The target is an archaeal homolog of the protein translation factor SUI1. The site is a set of beta strands and their adjoining loops, with many charged side chains.

Target sequence: MPEICPKCGLPKEICACDILDKEEVRKIKVYATKKRFRKLVTIIEGLDGERLEQTAKELKQKLACGGTVKDGVIILQGNHTQKMKAMLKAQNYPEESITVIYGLN

The binder is an antibody Fv, starting from: VH: QVQLVQSGAEVKKPGASVKVSCKASGYTSSDRAIHWVRQAPGQGLEWMGYIREFEDIIKYNEKFRGKATMTSDTSASTAYMELSSLRSDDTAVYYCARRTNYISALAYWGQGTTVTVSS VL: DIVMTQSPSTLSASVGDRVTITCKASQDISSFLAWYQQKPGKAPKLLISDANKLQSGVPSRFSGSGSGTEFTLTISSLQPDDFATYFCQQIYSDPLTFGQGTKLEIK

The two are predicted to dock like this:
Amino acid sequence: MPEICPKCGLPKEICACDILDKEEVRKIKVYATKKRFRKLVTIIEGLDGERLEQTAKELKQKLACGGTVKDGVIILQGNHTQKMKAMLKAQNYPEESITVIYGLN
Amino acid sequence: QVQLVQSGAEVKKPGASVKVSCKASGYTSSDRAIHWVRQAPGQGLEWMGYIREFEDIIKYNEKFRGKATMTSDTSASTAYMELSSLRSDDTAVYYCARRTNYISALAYWGQGTTVTVSS
Amino acid sequence: DIVMTQSPSTLSASVGDRVTITCKASQDISSFLAWYQQKPGKAPKLLISDANKLQSGVPSRFSGSGSGTEFTLTISSLQPDDFATYFCQQIYSDPLTFGQGTKLEIK
């Protein structure tokens, strides 16, 4: 049976979903915040799809920290804002797409 | 389609409390934080805060800390906002809203809940 | 808190006019700005995110520009459906403050 695109329902051979998801400069926002019980987390917004999951995996490994991908954002245990611009650049994200808010947001 | 359906209008006396609900429905892969926005009669919009209950993150605009309490029931896809010790200047329309996960604005809005506080 | 100041507060215009509404931030917010349209008795409707990203279903006569501290919303040829109140909002840092609004009225 031909494989069907889950987004549009067309056979993958004729699906245009990848073309229609045109690449644009994506704005990535990074900030630290407190969870309800004073635990610090670093939140990374603006990523999507396979890049979201892969980036989260790489960051957790390199920072040796816990974290999750929930509801379309990366949430890392601890405050990693000081290192995050360099780490995202190492993941091949353009520096101009990365905004880090230092201090607690 | 993502839809946010809020509870109905409330008329309250000063000193009472009110709890507004916001039920999310529809297919989504976006940021699921629920934001609350206030609009007093004839006035502009005020951001009250947001809740990410599943991640235990609740952020209040300091103006509303102590007045508003945000909670959610993630199994019911419903967020709540309770206003305590109501005063006449708490009379407003209260909206819930959501954004996408692409550093974007509030794309999905509830229909609003009118809370009227009068003697 | 980041203060968002809109101008003008009220604007009178005719169908077919080109109108511009400005929004100034009290500090650099990069491109983290949104524009909303609100009609009486209705929830706000998102027009533009990230300063210049037109939302799906919004007519192309709407456009946004700016970065840093100064932003504009432009309607290139005003239509009857465009008479409403317009709000900007900074989405840079908490609290996510709105401008005071611009009421666009028929002349």

Numbering is sequential along each chain. Binder residues are marked VH or VL, and unmarked residues are the target's. All structures and outcomes are computed rather than measured, so read each binding effect as a prediction.

Step 1 combines VH I57Y and VH K59H. VH Ile57 rests against Thr33 and Lys35, while VH Lys59 hydrogen-bonds to Thr33 and the Asn105 backbone. The model predicts greatly impaired binding. It finds no reliable pose, so there are no new contacts to explain the loss, and the start remains the working design.

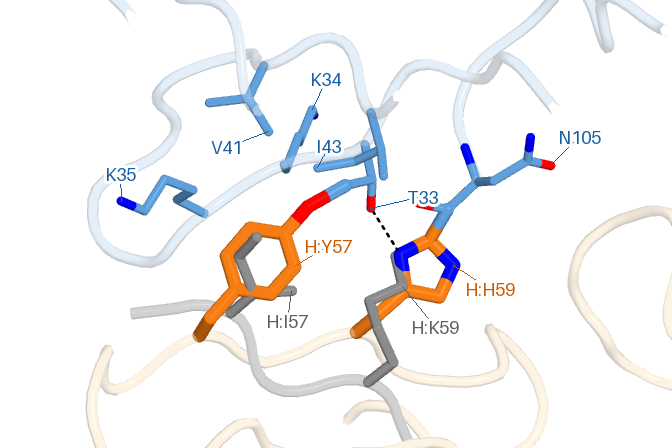
VH I57Y and VH K59H near Thr33, Lys35 and Asn105, with old side chains gray, new ones orange and target residues blue. Here and below, any dashes link polar atoms that lie close in one sampled model; the text follows the consensus of the predictions, so the two can differ.

Step 2 tries VH Y50F and VL Y92R. VH Tyr50 grazes Tyr31, while VL Tyr92 lies against Ile101 and hydrogen-bonds to Lys29 through its backbone. Predicted affinity trails the working design's by a wide margin. The pose is again uncertain, though a positive charge near Lys29 may be a poor replacement for an aromatic ring.

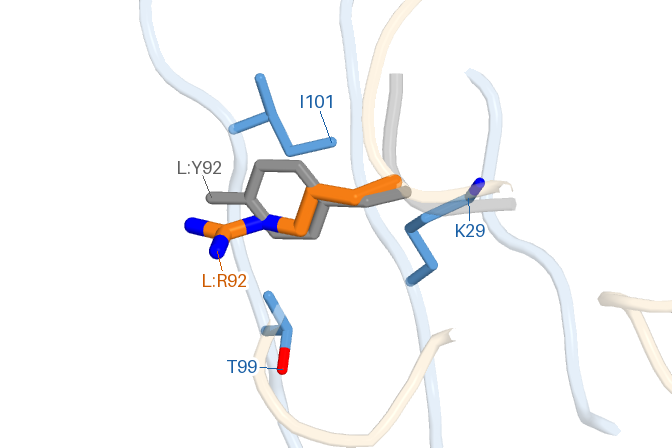
VL Y92R laid onto the earlier pose, beside Lys29, Thr99 and Ile101.

Step 3 pairs VH I103T with VL D94E. VH Ile103 has no stable contact, and the VL Asp94 backbone hydrogen-bonds to Asn105. Next to the working design, this variant is predicted to bind better, so both substitutions carry forward. VH Thr103 brushes Glu45, and VL Glu94 keeps the backbone bond. VH Asn101 leaves Gly72, but VH Arg99 and VH Tyr102 gain hydrogen bonds to the backbones of Asp71 and Gly46, respectively, suggesting a better-seated CDR-H3.

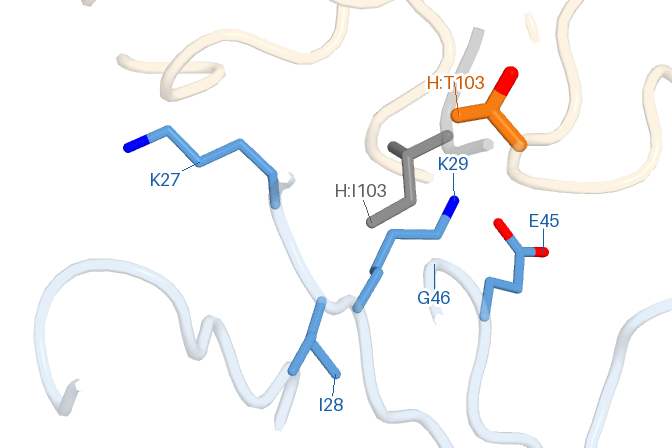
VH I103T near Lys29, Glu45 and Gly46.

Step 4 makes VH A33S and VL S31R. VH Ala33 just reaches Asp71, and VL Ser31 sits against Lys27. The modelled result is impaired binding. VH Ser33 adds a hydrogen bond to Asp71, but VL Arg31 puts its positive charge against Lys27, and that repulsion may outweigh the bond.

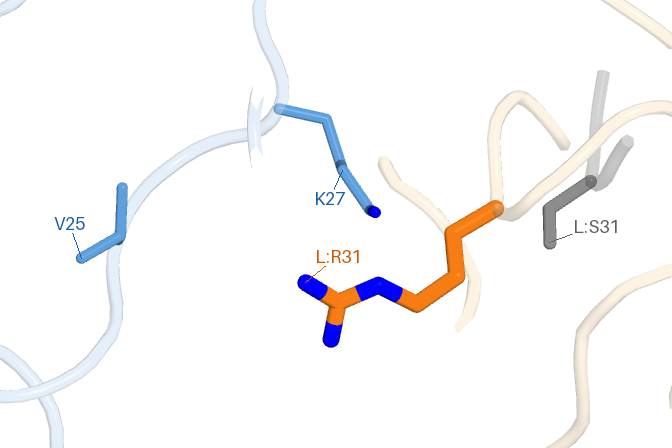
VL S31R beside Val25 and Lys27.

Step 5 introduces VL E94N and VL L96Y in CDR-L3. VL Glu94 has the backbone bond to Asn105, and VL Leu96 makes no lasting contact. Predicted affinity exceeds that of the working design, and both are kept. VL Asn94 retains the bond, while VL Tyr96 lightly touches Lys29, Tyr31 and Asn105. The ring may fill spare room, but such light contacts hardly explain the gain, especially as VH Arg32 loses its salt bridge to Asp71.

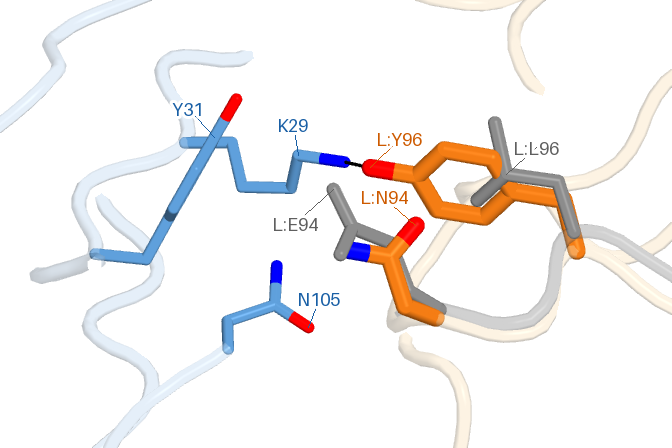
VL E94N and VL L96Y near Lys29, Tyr31 and Asn105.

Step 6 tests VH Y50M and VH R99L. VH Tyr50 skims Tyr31, and VH Arg99 hydrogen-bonds to the Asp71 backbone. The variant is expected to bind worse than the working design. Neither new residue holds a contact, and VH Tyr102 loses its bond to Gly46. A loosened CDR-H3 may cost more than a new salt bridge from VH Glu55 to Lys35 returns.

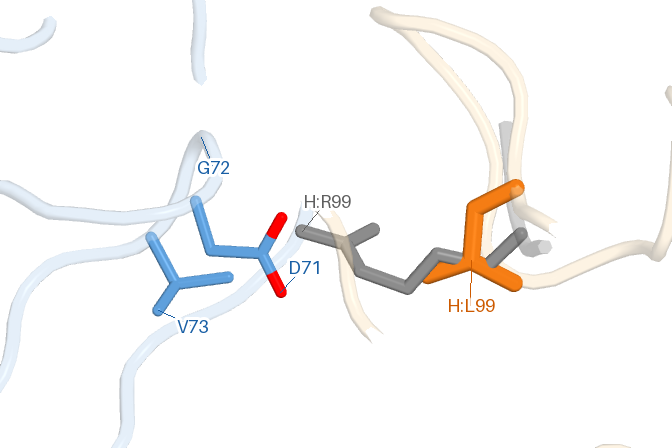
VH R99L near Asp71, Gly72 and Val73.

Step 7 combines VH Y102N and VL S30I. VH Tyr102 leans on Arg26 and pairs backbone to backbone with Gly46, while VL Ser30 grazes Thr99. The model gives severely impaired binding. VH Asn102 keeps only a faint contact with Arg26, whereas VL Ile30 still grazes Thr99. Losing the broad ring against the arginine is the likelier cause.

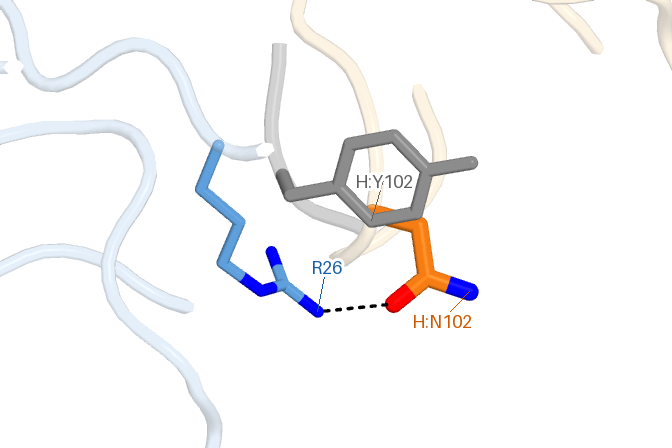
VH Y102N beside Arg26, with the old binder laid onto the new pose.

Step 8 makes VH F54Q and VH I57E in CDR-H2. VH Phe54 lies against Lys70, and VH Ile57 against Thr33 and Lys35. Computed affinity falls far short of the working design's. VH Gln54 has no stable contact, and VH Glu57 only brushes Thr33. These polar side chains probably fail to replace packing against the nonpolar parts of threonine and lysine.

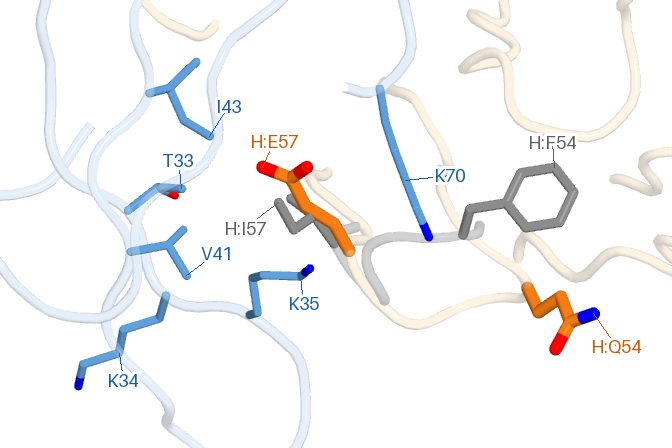
VH I57E and VH F54Q near Thr33, Lys35 and Lys70.

Step 9 pairs VH D31H with VH I57W. VH Asp31 sits against the like-charged Asp71, and VH Ile57 covers Thr33 and Lys35. Next to the working design, predicted binding is much worse. VH His31 grazes Asp71, and VH Trp57 keeps the old contacts while reaching Ile43 and Ile75. However, VH Glu55 comes off Ile75, and VH Asp56 loses its packing and salt bridge with Arg36. The indole may gain its contacts by displacing its neighbours.

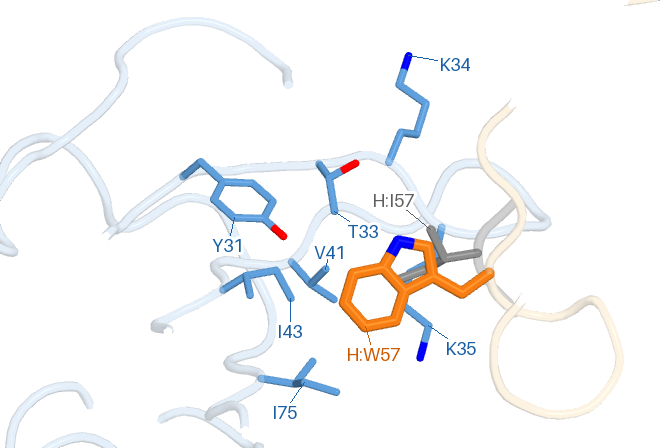
VH I57W among Thr33, Lys35, Ile43 and Ile75.

Step 10 tries VH I57T and VL N52D. VH Ile57 rests on Thr33 and Lys35, and VL Asn52 just reaches Glu24. The prediction is sharply impaired binding. VH Thr57 only skims Thr33 through Lys35, VL Asp52 holds no contact, and VH Lys59 loses a hydrogen bond to the Lys34 backbone. Threonine is branched like isoleucine but smaller and polar, so it may fit this strand too loosely for gains elsewhere to compensate.

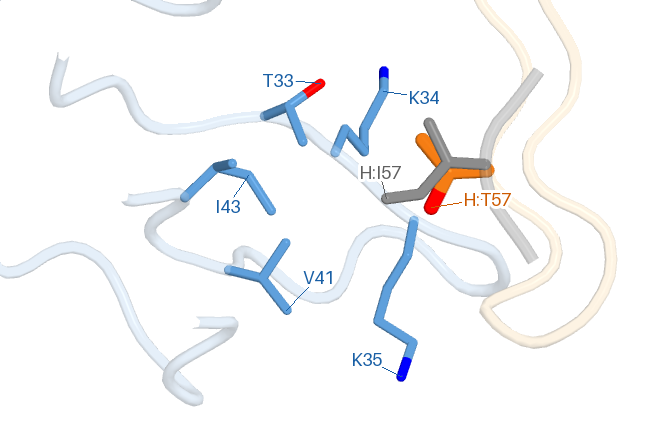
VH I57T beside Thr33, Lys34 and Lys35.

Step 11 introduces VH F54E and VH D56G. VH Phe54 contacts Lys70, while VH Asp56 engages Arg36 through packing, a salt bridge and a backbone-to-backbone hydrogen bond. Predicted affinity surpasses the working design's, and both carry forward. VH Glu54 forms a salt bridge with Lys70, VH Gly56 keeps the backbone bond, and the VH Glu53 backbone gains a bond to Arg36. Charge pairing and glycine's conformational freedom could each contribute.

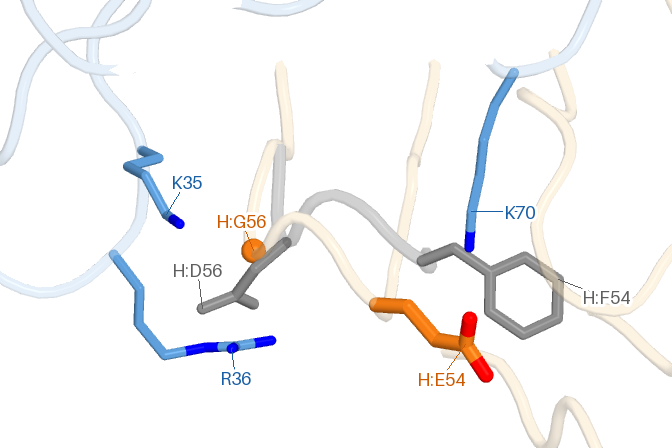
VH D56G and VH F54E near Lys35, Arg36 and Lys70.

Step 12 combines the reversion VH G56D with VL F32Y. VH Gly56 bonds to the Arg36 backbone, and VL Phe32 nestles against Lys27, Lys29 and Thr99. This variant is modelled to bind worse than the working design. VH Asp56 regains its Arg36 contacts, and VL Tyr32 trades Lys27 packing for hydrogen bonds to the Ile28 and Lys29 backbones. The cost may lie in CDR-H2, where VH Glu53 loses its backbone bond to Arg36 and VH Arg52 its salt bridge to Asp71.

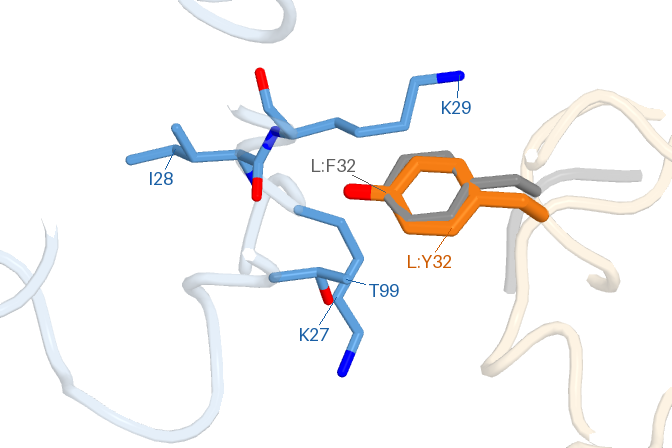
VL F32Y among Lys27, Ile28, Lys29 and Thr99.

Step 13 makes VH D31E and VH I57D. VH Asp31 now forms a salt bridge with Lys70, and VH Ile57 still covers Thr33 and Lys35. The model reports greatly impaired binding. VH Glu31 merely grazes Asp71, VH Asp57 has no stable contact, and VH Lys59 stops packing against Thr33. Both the lost charge pair and the lost packing plausibly matter.

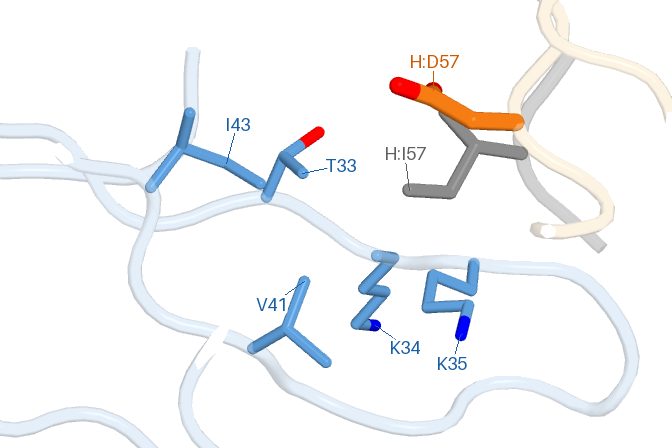
VH I57D near Thr33, Lys35 and Val41.

Step 14 tests VH D31W and VH N101Y. VH Asp31 pairs with Lys70, and VH Asn101 brushes Asp71 and Gly72. Computed affinity roughly equals that of the working design, which stays unchanged. VH Tyr101 spreads over Pro6, Lys7, Asp48 and Gly72, but VH Trp31 makes no lasting contact, and VH Arg99 and VH Ser104 lose their bonds to Asp71 and Glu45. Gains and losses appear to cancel.

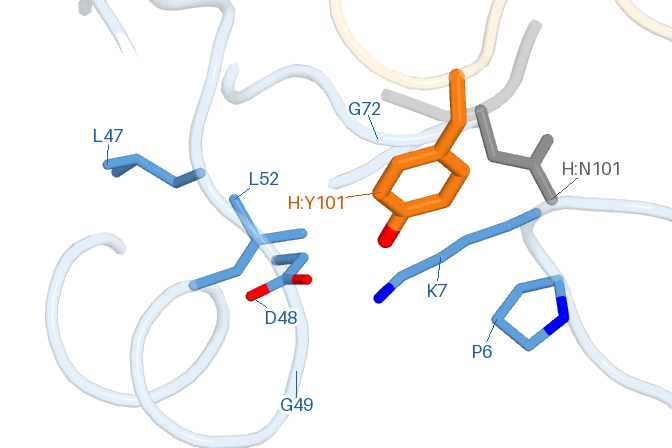
VH N101Y near Pro6, Lys7, Asp48 and Gly72, with the old binder laid onto the new pose.

Step 15 pairs VH E55Y with VL K53L. VH Glu55 touches Ile75 and forms a salt bridge with Lys70, while VL Lys53 forms one with Glu24. Against the working design, expected binding is worse. VH Tyr55 lies across Thr68, Lys70 and Ile75, and VL Leu53 scarcely reaches Glu24. Extra packing apparently does not repay the lost charge pairs.

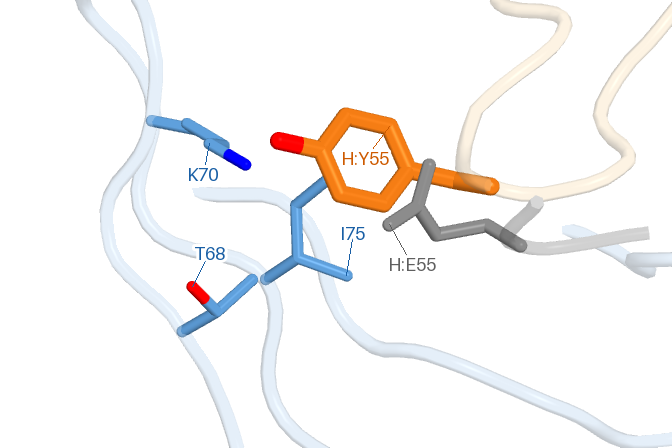
VH E55Y beside Thr68, Lys70 and Ile75.

Step 16 tries VH I57M and VL S31W. VH Ile57 sits on Thr33 and Lys35, and VL Ser31 on Lys27. The model predicts heavily impaired binding. No reliable pose emerges, so contacts cannot show whether the flexible methionine, the bulky tryptophan or both are responsible.

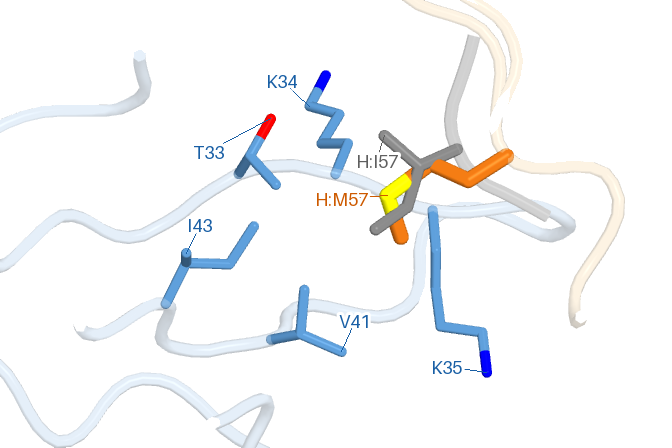
VH I57M laid onto the earlier pose, near Thr33, Lys35 and Ile43.

The best design overall comes from step 11 and is predicted to bind far better than the start. It carries VH F54E, D56G and I103T, plus VL D94N (by way of glutamate) and L96Y.

Final sequence: VH: QVQLVQSGAEVKKPGASVKVSCKASGYTSSDRAIHWVRQAPGQGLEWMGYIREEEGIIKYNEKFRGKATMTSDTSASTAYMELSSLRSDDTAVYYCARRTNYTSALAYWGQGTTVTVSS VL: DIVMTQSPSTLSASVGDRVTITCKASQDISSFLAWYQQKPGKAPKLLISDANKLQSGVPSRFSGSGSGTEFTLTISSLQPDDFATYFCQQIYSNPYTFGQGTKLEIK

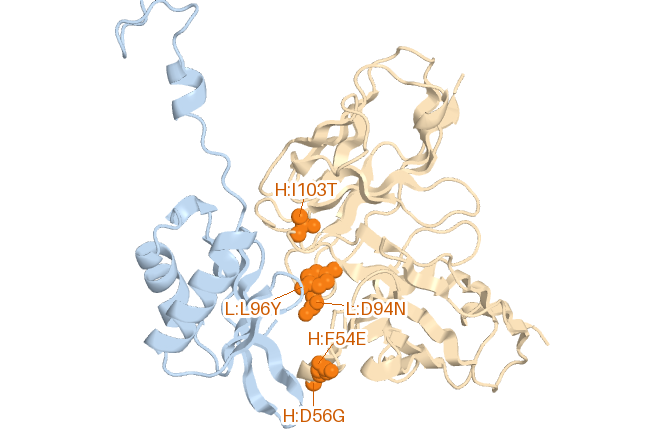
The final complex, with the target pale blue, the binder pale orange and side chains that differ from the start as orange spheres.

The predictions favor a binder that matches this site's charges locally. That means acidic residues at VH 31, 54 and 55 around Lys70, at VH 53 for Arg36 and at VL 50 for Arg26. Arginines at VH 32, 52 and 99 face Asp71, and VL Lys53 faces Glu24. Backbone hydrogen bonds tie VH Gly56 to Arg36 and CDR-L3 to Lys29 and Asn105, while VH Lys59 and VH Ser104 bond to Thr33 and Glu45.

For packing, they favor isoleucine at VH 57 and aromatic rings at VH 102, VL 32 and VL 92. Every variant replacing VH Ile57, whether with something larger, smaller, charged or more flexible, is predicted to bind far worse. That suggests a close shape requirement, although each also carries a second substitution. VH Thr103, VL Asn94 and VL Tyr96 belong to favored pairs, so none earns credit alone.

The predictions argue against adding positive charge beside Lys27 or Lys29, trading salt bridges for hydrophobic bulk, and gaining contacts at the expense of those that neighbouring residues already make.